# Designing a nanobody against a glyoxalase-like domain

How does a binder satisfy a surface that mixes greasy side chains, both signs of charge and backbone groups available for hydrogen bonding? That is the problem posed by this site on a glyoxalase-like domain-containing protein from Actinomycetes, and the binder is a 116-residue nanobody. All structures here are computed, and every verdict on binding is a prediction from a modeled interface, with nothing measured.

Target sequence: MLDHLVYAGPDLADAVARVAAVTGVTPVPGGRHVGVGTANHLADLGAGMYLEVIGPDPEQPDPDAPRPFGIDDLTEPALVAWAVRTADIDATIAAARAHGFDPGDATEMSRETGDGETLRWRLTPPSVPGTLHPFLIDWGSTPHPTTRDLPSLPLLMVTGTHPDPDSVLAVTDALGLELLVRRAAKAGLTAALRTPEGRQVALS

Starting nanobody: QVQLVESGGGLVRTGGSLRLSCAASGSDLFSYISKWYRQAPGLQREWIATILIGVPNEYASSVEGRFTGSRENEETVYLYLNNLEPEDTAVYYCEVSRVLGSDKYWGQGTQVTVSS

Modelled complex:
Amino acid sequence: MLDHLVYAGPDLADAVARVAAVTGVTPVPGGRHVGVGTANHLADLGAGMYLEVIGPDPEQPDPDAPRPFGIDDLTEPALVAWAVRTADIDATIAAARAHGFDPGDATEMSRETGDGETLRWRLTPPSVPGTLHPFLIDWGSTPHPTTRDLPSLPLLMVTGTHPDPDSVLAVTDALGLELLVRRAAKAGLTAALRTPEGRQVALS
Amino acid sequence: QVQLVESGGGLVRTGGSLRLSCAASGSDLFSYISKWYRQAPGLQREWIATILIGVPNEYASSVEGRFTGSRENEETVYLYLNNLEPEDTAVYYCEVSRVLGSDKYWGQGTQVTVSS
């Protein structure tokens, strides 16, 4: 199932402000990826899904390696990636490979919280920009981000555009997931969301 | 767990119209893709419409211009059948699947019969 959508921008505060302007909801601070040079803000998409708003962390020095999701090359905020939640990442990788999609190898990630707990999860490498291919995430016993009191932005629909829609659909088929993808010159994701006033808006 | 009930089928003459509905219980249909299928006697189930939010719906070429889908609330999806032909005689099924998920639910179907 969808774990989260990634809305990335070259300026984190501007990306958060753009989400707030479009939706009427301001994503709240999530965490800092120390050494990676990024931080995020979060909103609840309902049904155990969330929105990650990610960008450069101005309180960190510039990292040695490029930031994930092609952030260093962005000129404006956009939906750039999506993550698939799995309870068994090794089995999911093996099944995907058997169906012709290689998400890469899982790596373990951890960080300690300010109260001394160690948070651990496993994920596959970040998606190659412009492919719309997902990465996989396995939270294990770590409490999911949606267990926090996050501001609500119910997800109504996700659609994609891509110069070669079959390349995206081959991946979603290999994972047993459904996504509508239309042919267009530029790869993109669009999320339809419900605002607190009950209106439908789009984020892309 | 989502349960779906289709209704609105019946007997209609060629050129007639019907409105089918697909009502959910046990959940709303937030973050679900809604589709309509039909199955004529002795044939395989055929996709006919996908009801989308924020972009135009998609239709099979056999029904485009005659059938129109809509989602009027969180629990019900409609299919308006216009200019019906005898070849449209089938059992019509509603299916919902979670966007970027694997949950999939089917209704039991509603019969449409088009007489000449």
């Amino acid at each position: 199932m969808l774990d989260h959508l990634v809305y990335a921008g070259p300026d984190l505060a501007d990306a958060v402000a753009r989400v707030a302007a479009v939706t009427g909801v301001t994503p709240v601070p999530g965490g800092r990826h120390v050494g990676v040079g990024t931080a995020n803000h979060l909103a609840d998409l309902g049904a155990g899904m969330y929105l990650e708003v990610i960008g450069p962390d101005p309180e960190q020095p510039d990292p040695d390696a490029p930031r994930p999701f092609g952030i260093d090359d962005l000129t404006e905020p956009a939906l750039v990636a999506w993550a698939v939640r799995t309870a068994d990442i090794d089995a999911t990788i093996a099944a995907a490979r058997a169906h012709g999609f290689d998400p890469g190898d899982a790596t373990e990630m951890s960080r300690e919280t300010g109260d001394g707990e160690t948070l651990r999860w496993r994920l596959t490498p970040p998606s190659v920009p412009g492919t719309l291919h997902p990465f996989l995430i396995d939270w294990g016993s770590t409490p999911h981000p949606t267990t926090r009191d996050l501001p609500s932005l119910p997800l109504l629909m996700v659609t994609g555009t891509h110069p070669d829609p079959d390349s995206v659909l081959a991946v979603t088929d290999a994972l047993g997931l459904e996504l509508l993808v239309r042919r267009a010159a530029k790869a993109g994701l669009t999320a339809a969301l419900r605002t607190p006033e009950g209106r439908q808006v789009a984020l892309s | 767990q989502v349960q779906l009930v289709e209704s609105g089928g019946g007997l209609v003459r060629t050129g007639g119209s019907l409105r089918l509905s697909c009502a959910a219980s046990g959940s709303d249909l937030f973050s679900y893709i809604s589709k309509w299928y039909r199955q004529a006697p002795g044939l395989q189930r055929e996709w006919i419409a996908t009801i989308l939010i924020g972009v135009p719906n998609e239709y099979a070429s056999s029904v485009e211009g005659r059938f129109t889908g809509s989602r009027e609330n969180e629990e019900t999806v409609y299919l308006y059948l216009n200019n019906l032909e005898p070849e449209d005689t089938a059992v019509y099924y509603c299916e919902v699947s979670r966007v970027l998920g694997s949950d999939k639910y089917w209704g039991q179907g509603t019969q449409v019969t088009v007489s000449s």

Residues are numbered sequentially along each chain, not by an antibody scheme. Every mutation is in the nanobody, and each variant is compared with the parent sequence, meaning the best design so far.

1. What does V55Q do in CDR2? Predicted binding stays about the same. V55 rests against the target's R182, and glutamine replaces that contact with a hydrogen bond to the same arginine, apparently an even trade. The parent sequence stays.

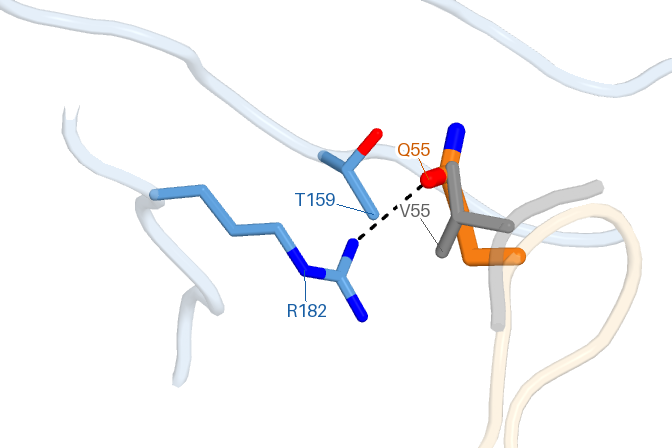
V55Q near target T159 and R182, with the old side chain gray, the new one orange and target residues blue. These views use one predicted model apiece and draw its polar contacts as dashes; the description keeps to bonds found in a majority of the models.

2. Can isoleucine stand in for leucine in CDR3, as L100I? This variant is predicted to bind worse and is dropped. L100 forms backbone hydrogen bonds with target L2 and E178, while its side chain nestles among target L2, W82, V158 and L179. The variant cannot be placed reliably, so its contacts are unknown. Isoleucine branches right beside the backbone, which may disturb that pairing.

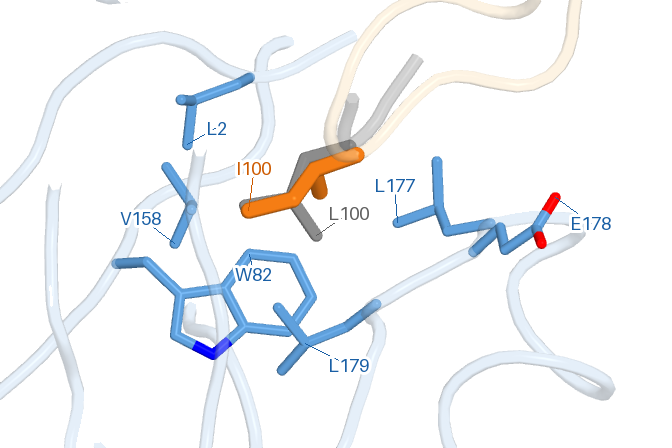
L100I with target L2, W82, V158, E178 and L179.

3. How does E58Y fare in CDR2? It is a poorer predicted binder, so E58 stays. Glutamate forms a salt bridge with target R182, whereas tyrosine lies against target V181 and R182 and hydrogen-bonds to their backbone. Elsewhere, the binder's K104 gains a salt bridge to target E178, but its S31 loses a backbone bond to target L156. The new contacts seem not to repay these losses.

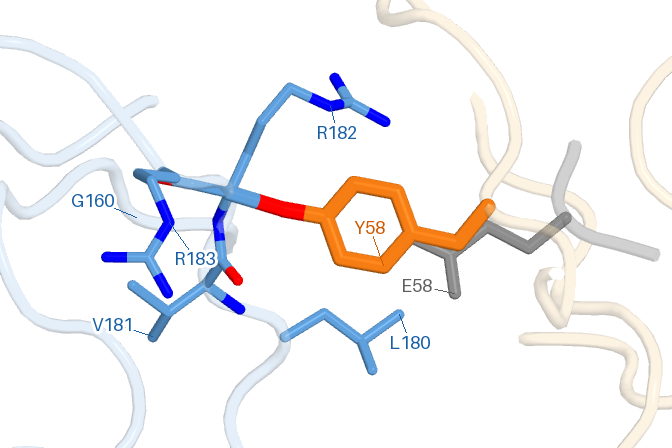
E58Y beside target L180, V181 and R182.

4. What follows from N57Y, next door? The variant is predicted to bind far worse and is discarded. N57 only grazes target R182, and the tyrosine version yields no trustworthy model of the complex. So faint a contact does not explain the drop, though asparagine may help shape the loop.

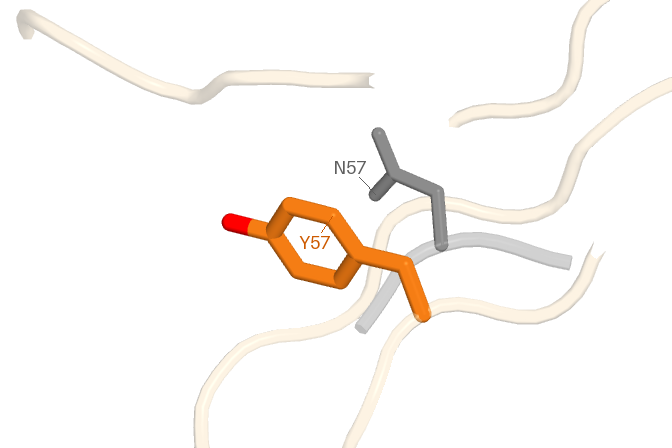
N57Y, with no target residue near enough to be drawn.

5. What about reversing a CDR2 charge with E58R? Predicted binding is worse, and the parent sequence stands. No dependable binding geometry emerges, but arginine would put a positive charge where glutamate pairs with target R182. Together with E58Y, this suggests that the negative charge matters.

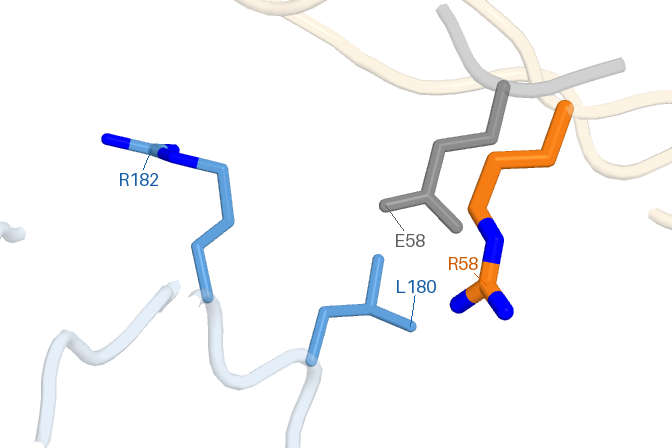
E58R with target L180 and R182.

6. What happens when F30S removes a ring from CDR1? Predicted binding hardly changes, and F30 is retained. Phenylalanine leans on target L156 and R194, while serine only brushes target L155 and L156. The binder's S31 gains contact with target L155, which might compensate, or the ring may simply contribute little.

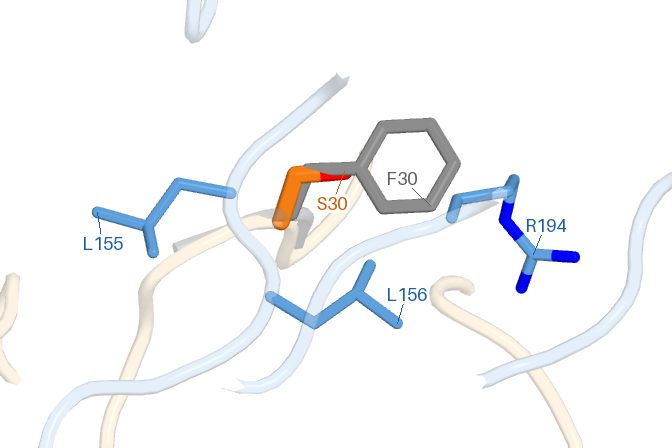
F30S near target L155, L156 and R194.

7. How does the isomer swap I53L play out in CDR2? It is predicted to bind worse and is set aside. Both side chains touch target L156 and Q200, but the variant loses the backbone bond from binder S31 to target L156 and the contact from binder V55 to target R182. Isoleucine's shape may hold the neighboring loops in position.

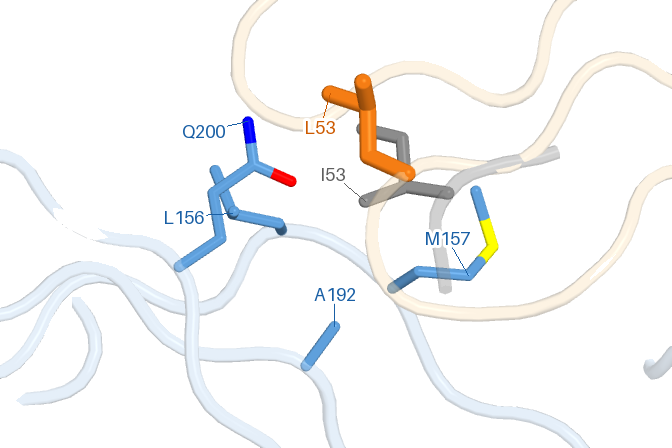
I53L among target L156, M157, A192 and Q200.

8. What comes of adding a CDR2 side chain with G54L? This is a better predicted binder and becomes the parent sequence. Glycine scarcely reaches target Q200, whereas leucine spreads over target A192, Q200, V201 and A202. The binder's I53 also gains contact with target A192, and its framework residue E74 with target R194. Covering this largely nonpolar strand surface probably accounts for the gain.

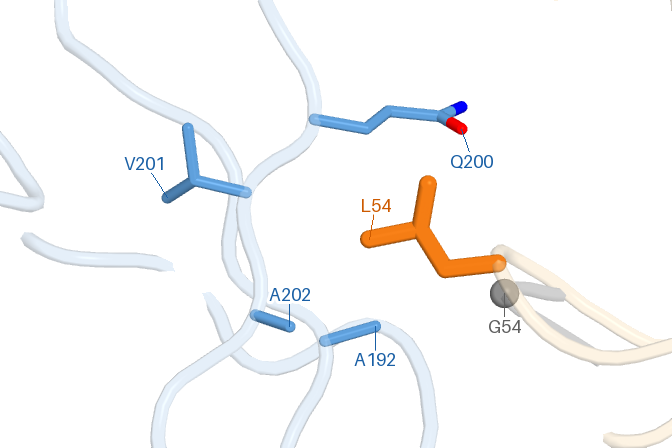
G54L with target A192, Q200, V201 and A202.

9. How does histidine compare there, in L54H? It is predicted to bind worse, so leucine remains. Histidine keeps contact with target Q200 and V201 and adds a hydrogen bond to the Q200 backbone, but gives up target A192 and A202. Nonpolar coverage of the two alanines appears to be worth more than the polar bond.

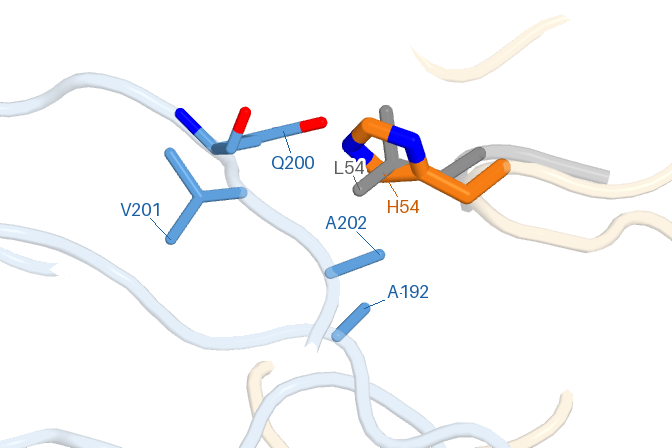
L54H with target A192, Q200, V201 and A202.

10. What is the effect of P56N in CDR2? The prediction is essentially unchanged, and proline stays. Either residue hydrogen-bonds to target R182 through its own backbone, an interaction that seems not to need proline's rigid ring.

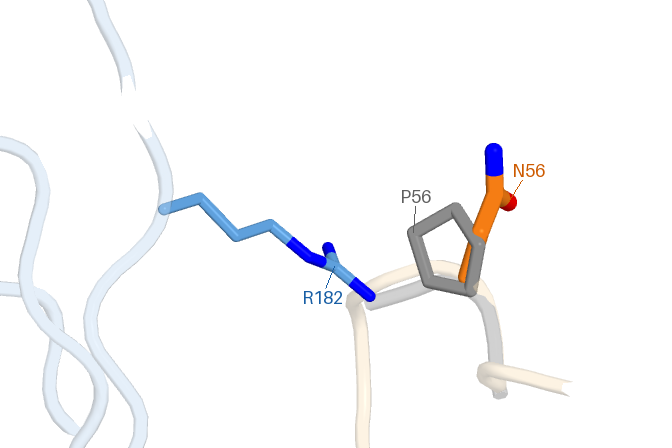
P56N beside target R182.

11. What does I33Y do in CDR1? It is predicted to bind far better, making it the new parent sequence. Isoleucine contacts target M157 and E178. Tyrosine keeps both, extends to target L179 and L180, and hydrogen-bonds to the backbone of target V158 and L180, although binder E74 loses its contact with target R194. The likely advantage is that one side chain meets two needs, with a ring for the nonpolar surface and a hydroxyl for the backbone.

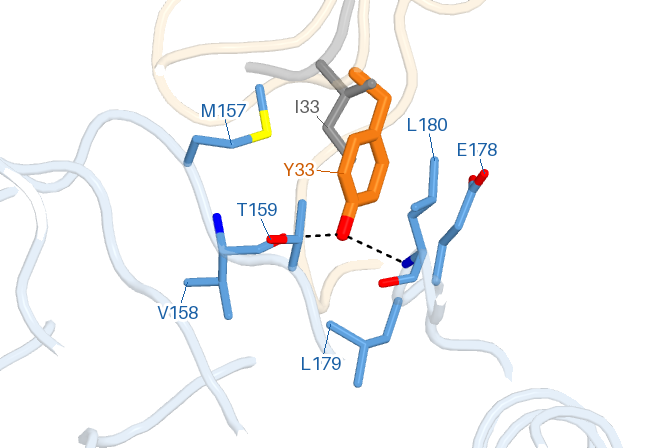
I33Y among target M157, V158, E178, L179 and L180.

12. What if L100G removes a CDR3 side chain entirely? Predicted binding is about level, and L100 is kept. Glycine gives up the side-chain contacts with target L2, W82, V158 and L179 but preserves the backbone bonds to target L2 and E178. Binder V99 also loses target M157, while binder F30 picks up target P154. Read alongside L100I, this suggests that backbone pairing matters more than filling the pocket.

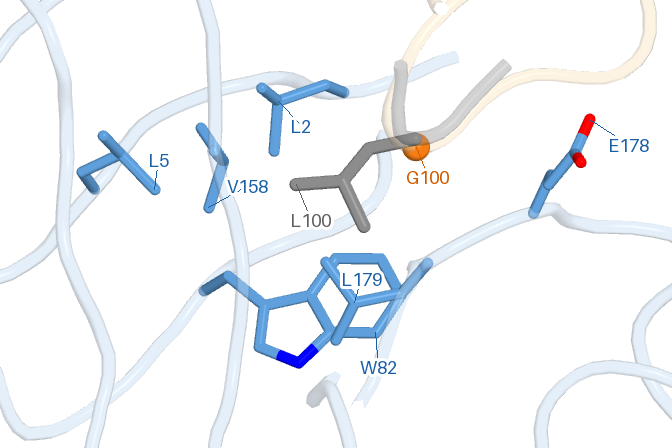
L100G with target L2, W82, V158, E178 and L179.

13. How does the neighboring mutation G101T turn out? It gives a poorer predicted binder and is not adopted. Threonine keeps glycine's backbone bond to target E178 and adds contact with target M1, and binder K104 gains a salt bridge to target E178. However, binder L100 loses touch with target V158. Since L100G tolerates that loss, the contacts give no clear explanation, and strain from a branched residue is only a possibility.

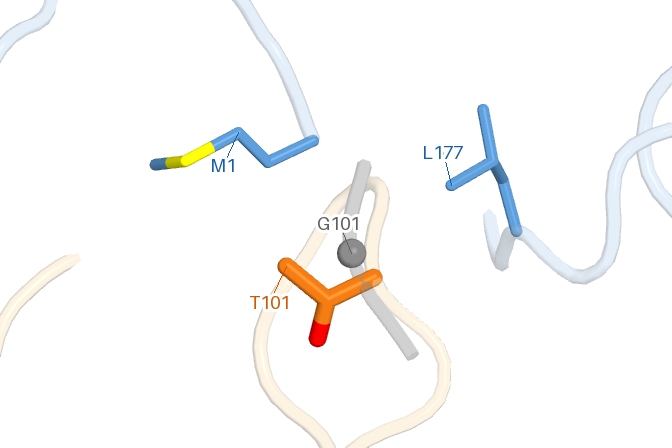
G101T near target M1 and L177.

14. Does the choice of positive side chain matter in CDR3, as in K104R? Predicted binding is much the same, so lysine stays. K104 makes only marginal contact with target E178, while arginine forms a salt bridge to it. That glutamate already pairs with binder K35, so another partner may add little.

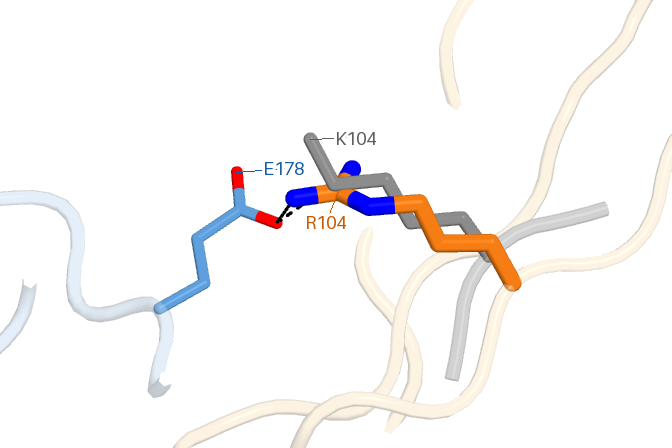
K104R beside target E178.

15. What does a positive charge do in CDR2, with V55K? The variant is predicted to bind about as well as the parent sequence, which is retained. Valine now lies at the fringe of target T159 and R182, and lysine contacts target T190 instead. As with V55Q, the position looks tolerant.

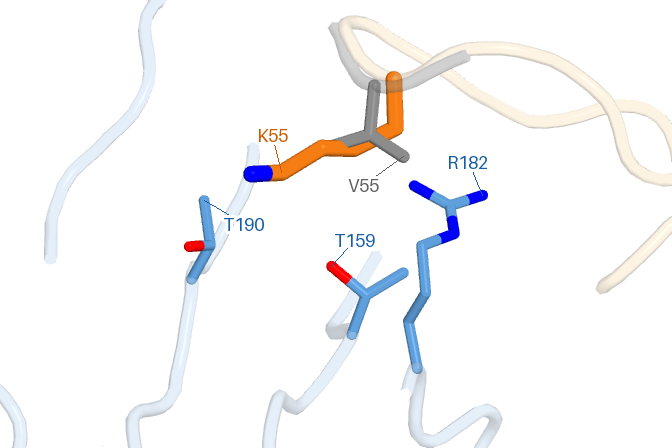
V55K near target T159, R182 and T190.

16. How does S97R affect CDR3? It makes no appreciable difference to predicted binding, and serine remains. S97 hydrogen-bonds to target E178, while arginine lies along it and forms a salt bridge. This echoes K104R: the extra attraction may be offset by the cost of stripping water from charged groups.

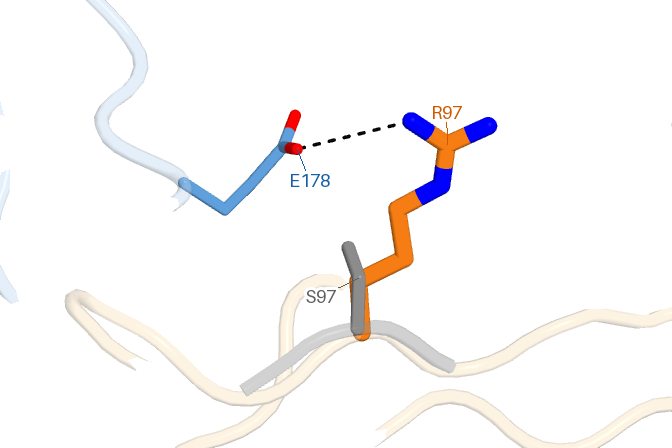
S97R beside target E178.

17. What does F30S do with L54 and Y33 in place? Predicted binding again holds steady, and the mutation is not taken up. Contact with target L156 and R194 dwindles to a light touch on target L155 and L156. A neutral result in both backgrounds suggests that the ring is dispensable.

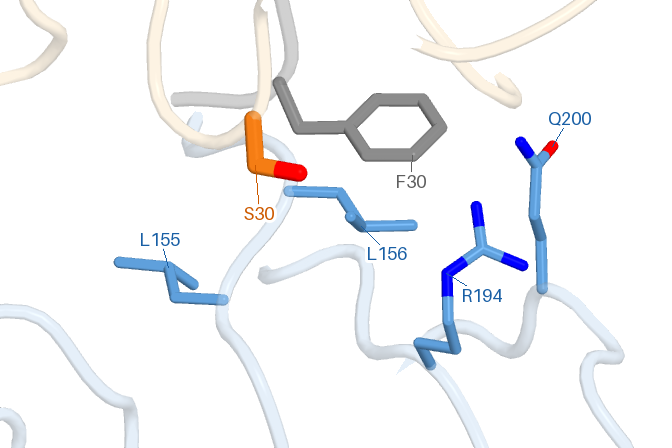
F30S near target L155, L156, R194 and Q200.

The best design carries I33Y/G54L. It is predicted to bind far better than the starting nanobody, and its interface is modeled with confidence.

Final nanobody: QVQLVESGGGLVRTGGSLRLSCAASGSDLFSYYSKWYRQAPGLQREWIATILILVPNEYASSVEGRFTGSRENEETVYLYLNNLEPEDTAVYYCEVSRVLGSDKYWGQGTQVTVSS

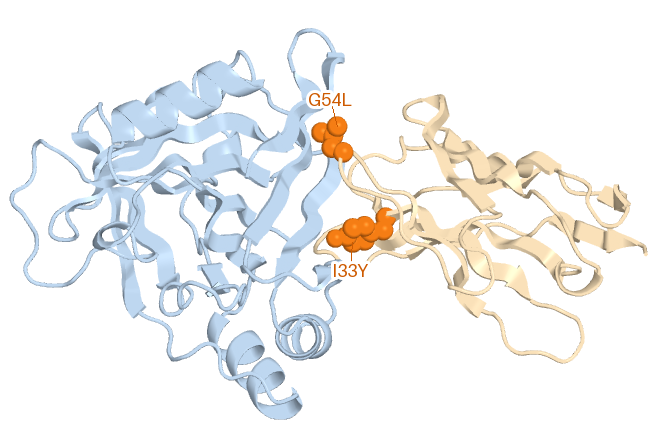
The final complex, with the target pale blue, the binder pale orange and the side chains that differ from the start as orange spheres.

What, then, does this target want? The predictions favor tyrosine at binder position 33, covering target M157 and E178 to L180 while bonding to the backbone, and leucine at 54, covering target A192 and Q200 to A202. They favor keeping isoleucine at 53, asparagine at 57 and glutamate at 58, opposite target R182. In CDR3, they favor preserving the backbone bonds to target L2 and E178, with leucine or glycine at 100 and glycine at 101. Binder K35 and S31 also supply modeled bonds, though neither is tested by mutation.

Binder positions 30, 55 and 56 tolerate the substitutions tried, and extra salt bridges to target E178 from 97 or 104 bring no predicted gain. The predictions argue against leucine at 53, histidine at 54, tyrosine at 57, loss of the negative charge at 58, and side chains that branch beside the backbone at 100 or 101.